# Side-chain replacements in a nanobody against a DUF503 protein

The target is a DUF503 domain-containing protein from Desulfuromonadia: MIVGTARFDLRLHGVQSLKQKRSVIQRLLHQLRTSCPVSVAEVGHNDLLQRSLIGACIVSTSEELIDSVLRRLETKIETSGSVEMIDSETELIHYGELLH

The starting nanobody, numbered sequentially and not by an antibody scheme: EVQLVESGGGLVQAGGSLRLSCAASGSTFSGIRSRWYRQAPGKQRELVASINNKGRAIYVDSVKGRFTISRDNAENTLYLQMNSLKPEDTAVYYCWDYDPENLDLDYWGQGTQVTVSS

Folding the sequences together gives this model.
Amino acid sequence: MIVGTARFDLRLHGVQSLKQKRSVIQRLLHQLRTSCPVSVAEVGHNDLLQRSLIGACIVSTSEELIDSVLRRLETKIETSGSVEMIDSETELIHYGELLH
Amino acid sequence: EVQLVESGGGLVQAGGSLRLSCAASGSTFSGIRSRWYRQAPGKQRELVASINNKGRAIYVDSVKGRFTISRDNAENTLYLQMNSLKPEDTAVYYCWDYDPENLDLDYWGQGTQVTVSS
């Protein structure tokens, strides 16, 4: 079992209210969920109007599938036009290859 | 004072190629993420391509397969190879990067004009 994780550190230009931020982030999360087989949520910078940390995860037995999905996710965020991606970080976590 | 300076723009016929260059003056590229943007007359500025610290490139659909972004860390230069140019690619092209001393700030080049004639 392999778990892929990603974190995307985002800047939200021109956001001036919590209502505005929620609208931008919920729209982005919806777009990501409909295009990629991942669980996604805002996981940081919740108290900053112009920042957001988005976390994502996927489980598979294939590293290639996980890597392809997480790359597609990053591309979707970068090309969305609604947010600016400052940085992205991905990890692959291997769990219990042998069950007894 | 940090400046990004684009070069390599010009007039080219449809189907032609251009290679844009962006050199950092007075500083270096951040090593995080560099981008090319473009702005056509009367349009909003749009992303064209980006490249991260590991050299992974991302392209918008309209240029994918025709444009190639690259960065030469030794020469402190960002490139955009543009092939199979179309009239729709006519725009001012801008280089972009983070301020290496303050990642909350960014730098833009002055832009280089690309004009693609039919």

Every structure and effect described here is a computer prediction, and no binding has been measured.

## Candidate 1: R56K

In the starting design, our first parent, CDR2 residue R56 forms a salt bridge with target E74 and lies against the like-charged target R71. Replacing it with lysine is predicted to impair binding. The model cannot place this candidate reliably, so its contacts are unknown. Lysine keeps the charge, which suggests that charge alone does not account for what arginine does here.

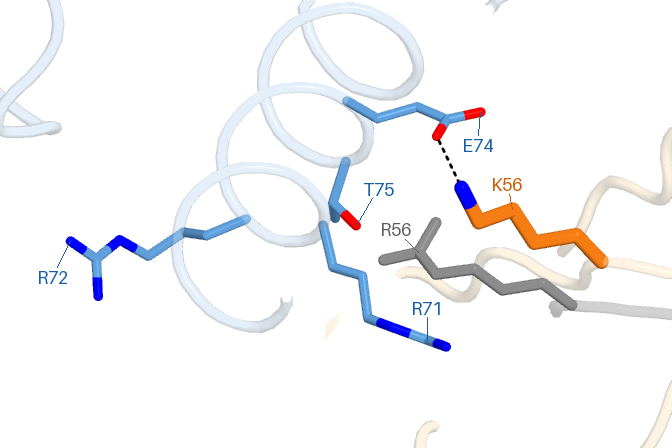
R56K near target R71, E74 and T75, with the old side chain gray, the new one orange and target residues blue. Dashes in these pictures mark polar contacts in a single prediction; the discussion ignores those that don't recur across predictions.

## Candidate 2: Y59R, Y98E, D106T

Y59 in CDR2 grazes target T79. In CDR3, Y98 rests on target I86 and hydrogen-bonds to the backbone of M85 and I86, while D106 sits near the like-charged target E84. Predicted affinity falls, and the docking becomes uncertain. Glutamate may be a poor neighbor for the hydrophobic I86, but the three replacements cannot be judged separately.

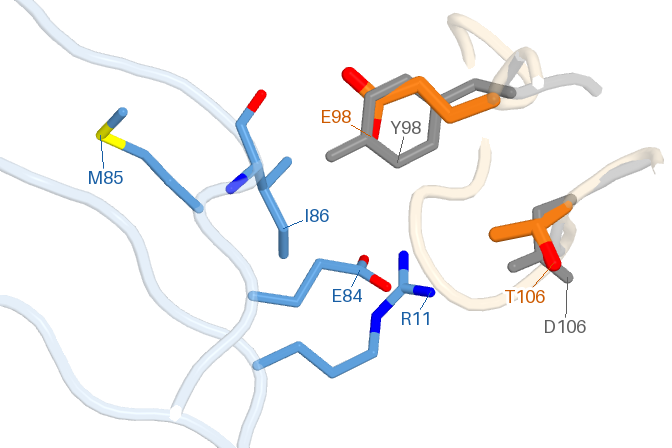
Y98E and D106T overlaid on the parent's pose, with target R11, E84, M85 and I86.

## Candidate 3: R35K

R35 in CDR1 makes a salt bridge with target E78 and a hydrogen bond to the backbone of target M85. Lysine is predicted to improve binding, so this becomes the parent.

K35 keeps both interactions, and the differences appear around it. Binder R33 now contacts target M85 and binder K54 hydrogen-bonds to target T90, while binder Y98 loses its backbone bonds and L47 leaves target T79. The smaller cation may let the surfaces settle together differently.

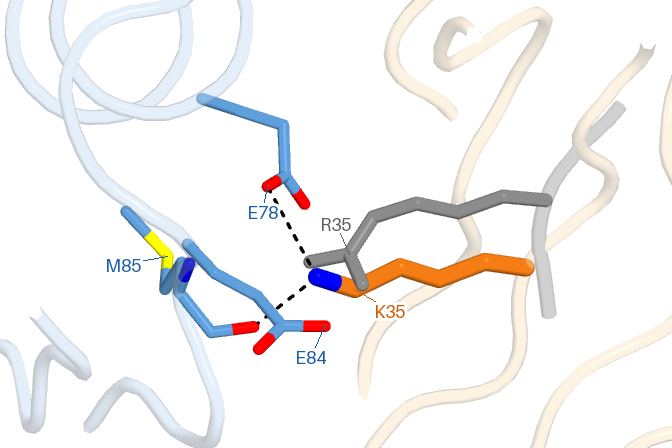
R35K with target E78, E84 and M85.

## Candidate 4: D106N

In this parent, binder D106 forms a salt bridge with target R11 while staying close to target E84. With asparagine, predicted affinity falls sharply.

N106 only brushes R11. Binder Y98 gains contact with R11 and a bond to the target's M85 backbone, but binder K54 lets go of target T90. The likely problem in this setting is that no firm interaction from position 106 replaces the salt bridge, and the surrounding contacts shift.

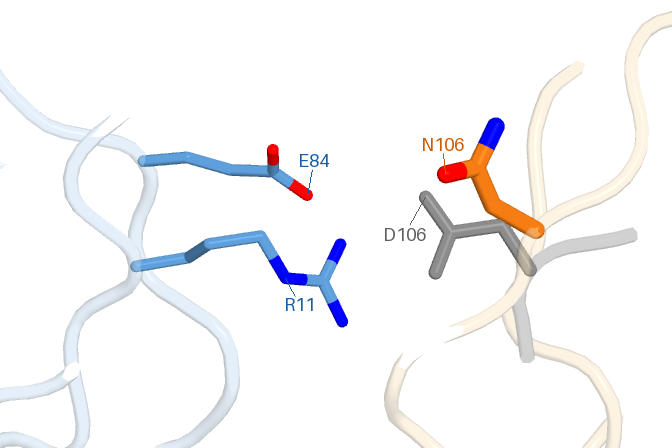
D106N with target R11 and E84.

## Candidate 5: R33P, N53A, K54R

R33 in CDR1 forms salt bridges with target E74 and E78, lies against M85 and hydrogen-bonds to S88. In CDR2, N53 skims target S88 and E89, and K54 bonds to target T90. Together, the replacements are predicted to impair binding severely, and no dependable complex emerges. Proline cannot supply arginine's charge or reach, making R33P the natural suspect, although it is not tested alone.

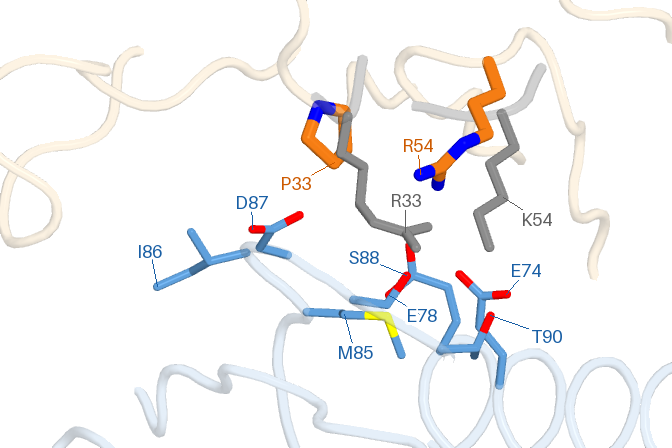
R33P and K54R with target E74, E78, M85, S88 and T90.

## Candidate 6: R33H, I58Q, Y98H

Besides R33 and its salt bridges, this changes CDR2 residue I58, which lies on the target helix at E74, T75 and E78, and Y98, which covers target I86. Predicted affinity drops steeply, and the binding mode is unresolved. Histidine is short and mostly neutral, so it probably cannot stand in for R33. The more polar residues at 58 and 98 may add to the loss.

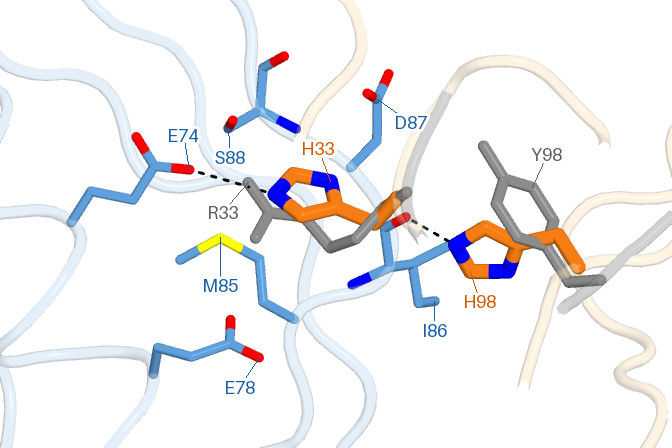
R33H and Y98H with target E74, E78, M85, I86 and S88.

## Candidate 7: R56N, Y98P, L105Y

Binder R56 pairs with target E74 and bonds to the backbone of target R71, but also lies against R71's positive side chain. Y98 contacts target I86, and L105 in CDR3 has no consistent partner. Predicted affinity rises, and all three replacements pass into the new parent.

P98 keeps the I86 contact, while N56 and Y105 only skim target R71 and R11, respectively. Binder N52 gains a hydrogen bond to E74, and binder R33 reaches I86. Relief of charge repulsion or a stiffer CDR3 could explain the gain, but no single replacement can be credited.

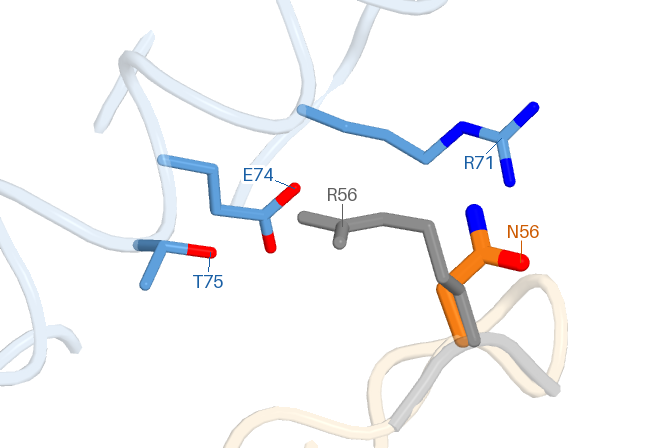
R56N with target R71, E74 and T75.

## Candidate 8: P98W

Binder P98 sits against target I86. Tryptophan in its place is predicted to impair binding. W98 still contacts I86 and adds a hydrogen bond to its backbone, but binder L103 loses its backbone bond to target R11. The large ring, or the loss of proline's constraint, may reshape CDR3 at a cost the new bond does not repay.

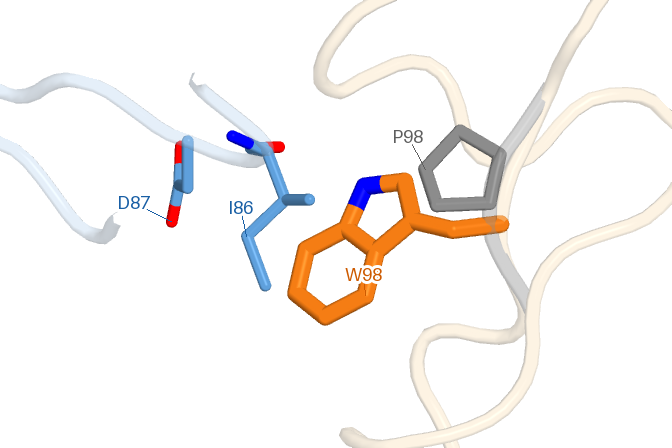
P98W with target I86 and D87.

## Candidate 9: I58N

Binder I58 spans target E74, T75 and E78. Predicted affinity falls with asparagine. N58 hydrogen-bonds to T75 and E78, but its close packing shrinks to T75, and binder K35 switches its salt bridge from E78 to target E84. Although this helix face is polar, it seems to favor a nonpolar side chain lying across the carbon portions of its residues.

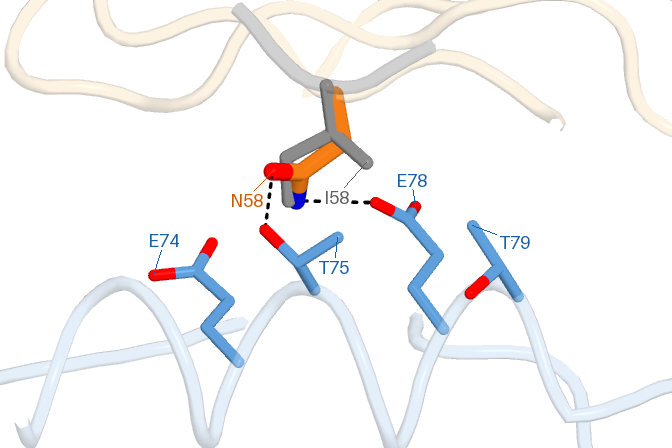
I58N with target E74, T75, E78 and T79.

## Candidate 10: N52V, Y59S, L103F

Binder N52 hydrogen-bonds to target E74, and Y59 grazes target T79. L103 rests on target I86 and bonds through its backbone to target R11. The combination is predicted to impair binding greatly.

F103 keeps those contacts and extends to target D9 and R51. However, V52 cannot make the side-chain bond to E74, and S59 loses touch with the target. Binder N56 picks up E74, while binder N53 and K54 lose their bonds to target E89 and T90. The CDR2 losses may outweigh the added packing, though phenylalanine could itself be at fault.

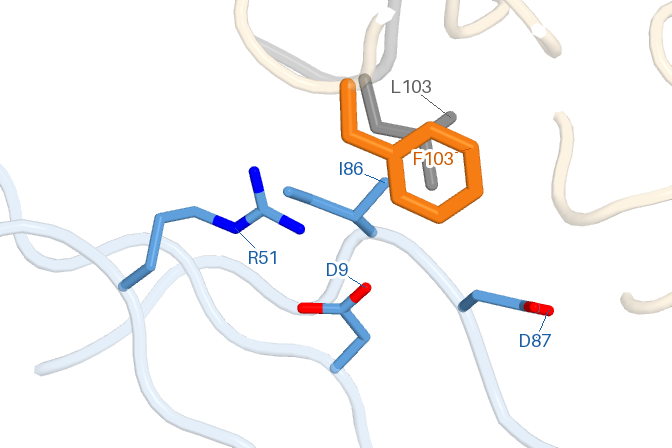
L103F with target D9, R51 and I86.

## Candidate 11: D106N

This replacement returns in a parent that now carries N56, P98 and Y105. Binder D106 again pairs with target R11 and sits near target E84. This time it is predicted to improve binding, and the candidate becomes the parent.

N106 holds R11 with a hydrogen bond, and binder W96 gains contact with E84, although binder N53 loses its bond to target E89. A neutral amide can plausibly satisfy the arginine without repelling the glutamate. That bond is absent in candidate 4, so the benefit appears to depend on the surrounding residues.

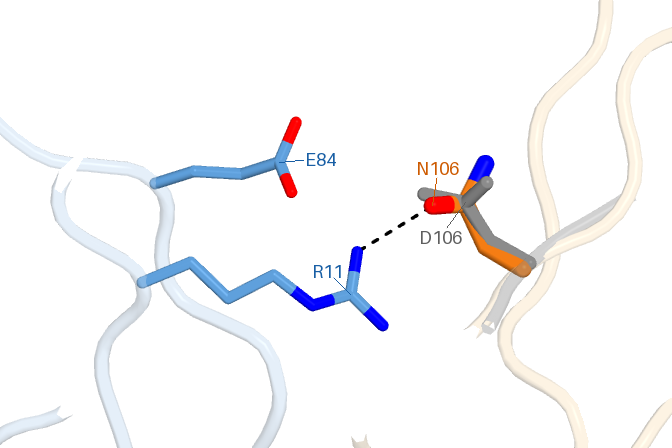
D106N beside target R11 and E84.

## Candidate 12: N53S

Binder N53 now has only glancing contact with target S88 and E89. Serine leaves predicted affinity essentially unchanged, and the parent keeps asparagine. S53 has no consistent partner, suggesting that this position contributes little here.

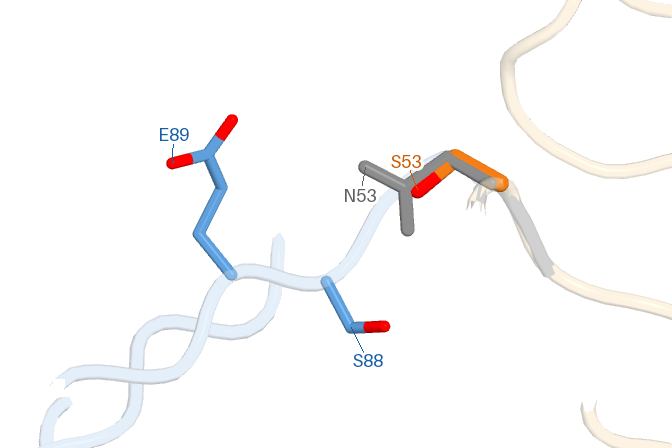
N53S with target S88 and E89.

## Candidate 13: K35H

Binder K35 links target E78 to the backbone of target M85. With histidine, predicted affinity falls. H35 reaches both partners, but the salt bridge becomes a hydrogen bond. Binder Y37, N52 and K54 also lose their bonds to target E84, E74 and T90, respectively, though W96 packs more widely. A full positive charge probably suits E78 better.

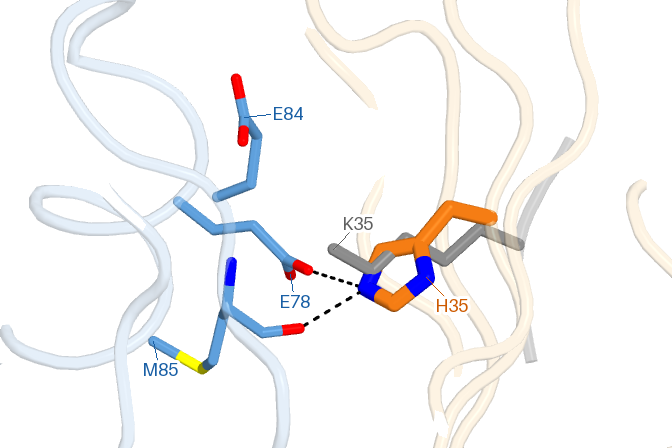
K35H with target E78, E84 and M85.

## Candidate 14: R33Y, I58T, W96Y

Binder R33 connects target E74 and E78 with M85, I86 and S88. I58 covers the target helix, and W96 in CDR3 leans on target E84. Predicted affinity falls a long way, and the model finds no convincing arrangement. Losing R33's salt bridges is again a plausible cause, but the smaller side chains at 58 and 96 could also matter.

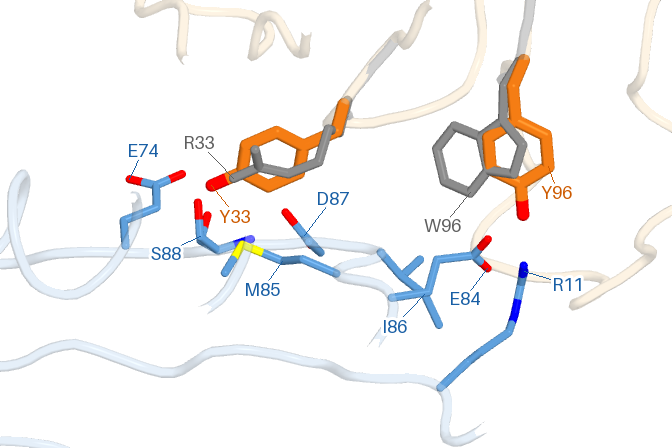
R33Y and W96Y overlaid on the parent's pose, with target E74, E84, M85, I86 and S88.

## Candidate 15: L103N

Binder L103 contacts target I86, and its backbone bonds to target R11. Asparagine is predicted to impair binding. N103 loses both interactions and merely brushes R11. Leucine's nonpolar side chain likely suits I86 better and may help hold the loop in place.

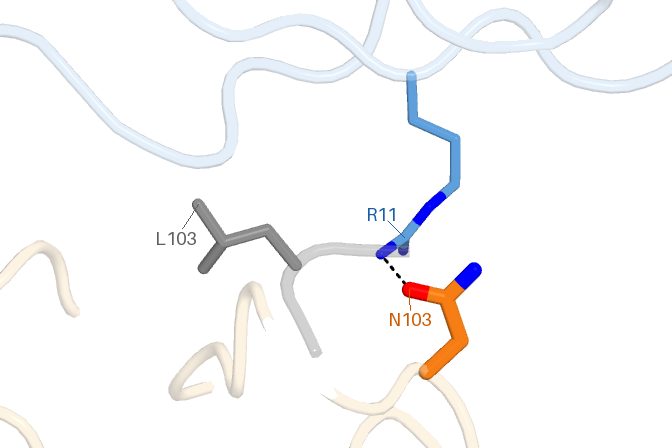
L103N near target R11, with the parent overlaid on the new pose.

## Candidate 16: L103N, D104E, N106R

In the parent's CDR3, L103 contacts target I86 and R11, D104 forms a salt bridge with target R51, and N106 hydrogen-bonds to R11. Predicted affinity falls with the three replacements.

N103 keeps the backbone bond to R11 and bonds to R51, but leaves I86. E104 loses the salt bridge despite keeping its charge. R106 trades its bond to R11 for target H13 and E84. The new polar contacts apparently do not make up for those lost.

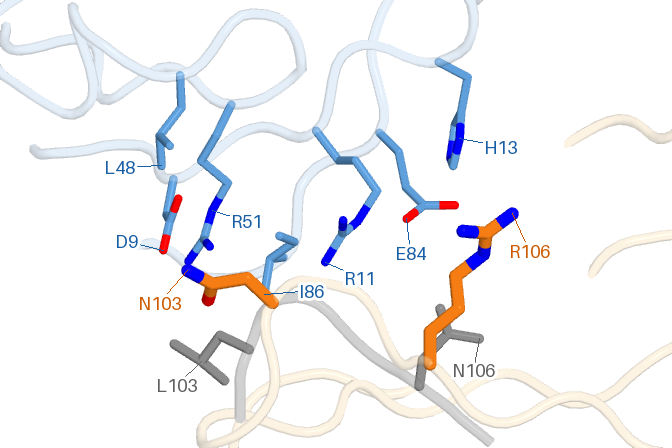
L103N and N106R with target R11, H13, R51, E84 and I86.

## Candidate 17: K35R, N56R, P100K

Binder K35 holds target E78 and the M85 backbone, N56 skims target R71, and P100 in CDR3 has no consistent partner. Restoring both arginines and adding the lysine is predicted to impair binding badly.

R35 keeps the same partners, R56 regains its salt bridge with target E74, and K100 forms one with target D87. Yet R56 again crowds the positive R71, binder R33 loses contact with target M85 and I86, and binder Y37 loses its bond to target E84. The added salt bridges may come at the expense of the central fit, though the individual effects are not separable.

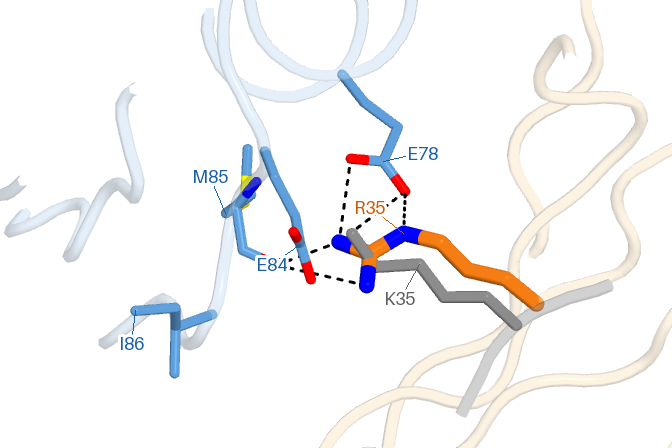
K35R with target E78, E84, M85 and I86.

## Candidate 18: N106R

Binder N106 hydrogen-bonds to target R11. With arginine as the only replacement, predicted affinity falls. R106 forms a salt bridge with target E84 and bonds to target H13, but puts a positive charge beside R11. That repulsion and the lost R11 bond probably outweigh the gains.

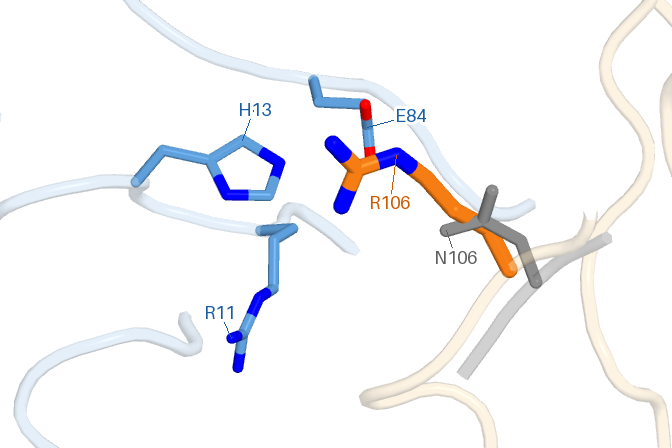
N106R with target R11, H13 and E84.

## The best design and what the target favors

Candidate 11 is the best overall, carrying R35K, R56N, Y98P, L105Y and D106N. Its interface is modelled with confidence, and its predicted affinity is far above that of the starting design.

Its sequence: EVQLVESGGGLVQAGGSLRLSCAASGSTFSGIRSKWYRQAPGKQRELVASINNKGNAIYVDSVKGRFTISRDNAENTLYLQMNSLKPEDTAVYYCWDPDPENLDYNYWGQGTQVTVSS

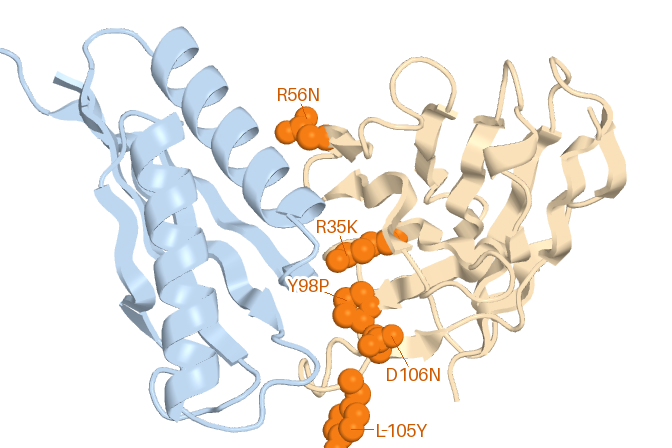
The whole final complex, with the target pale blue, the binder pale orange and the side chains that differ from the start as orange spheres.

The predictions favor positive charge facing the target's helical E74 and E78, from binder R33 and K35, which also reach the strand around target M85. Lysine fares better than arginine or histidine at 35. Every candidate lacking R33 does much worse, though each has other replacements too. Binder S50, N52, Y37 and K54 add hydrogen bonds to target E78, E74, E84 and T90, respectively.

Nonpolar side chains are favored at binder 58, across the helix, and at 103, against target I86. Compact proline is preferred to tryptophan at 98, and W96 rests on target E84. Binder D104 supplies an acid for target R51. Between the oppositely charged target R11 and E84, neutral N106 does best, provided it can hydrogen-bond to R11.

The predictions argue against adding positive charge beside target R11 and, less directly, R71. They also disfavor giving up nonpolar contact for extra hydrogen bonds, or adding salt bridges that disturb the fit around target M85 and I86.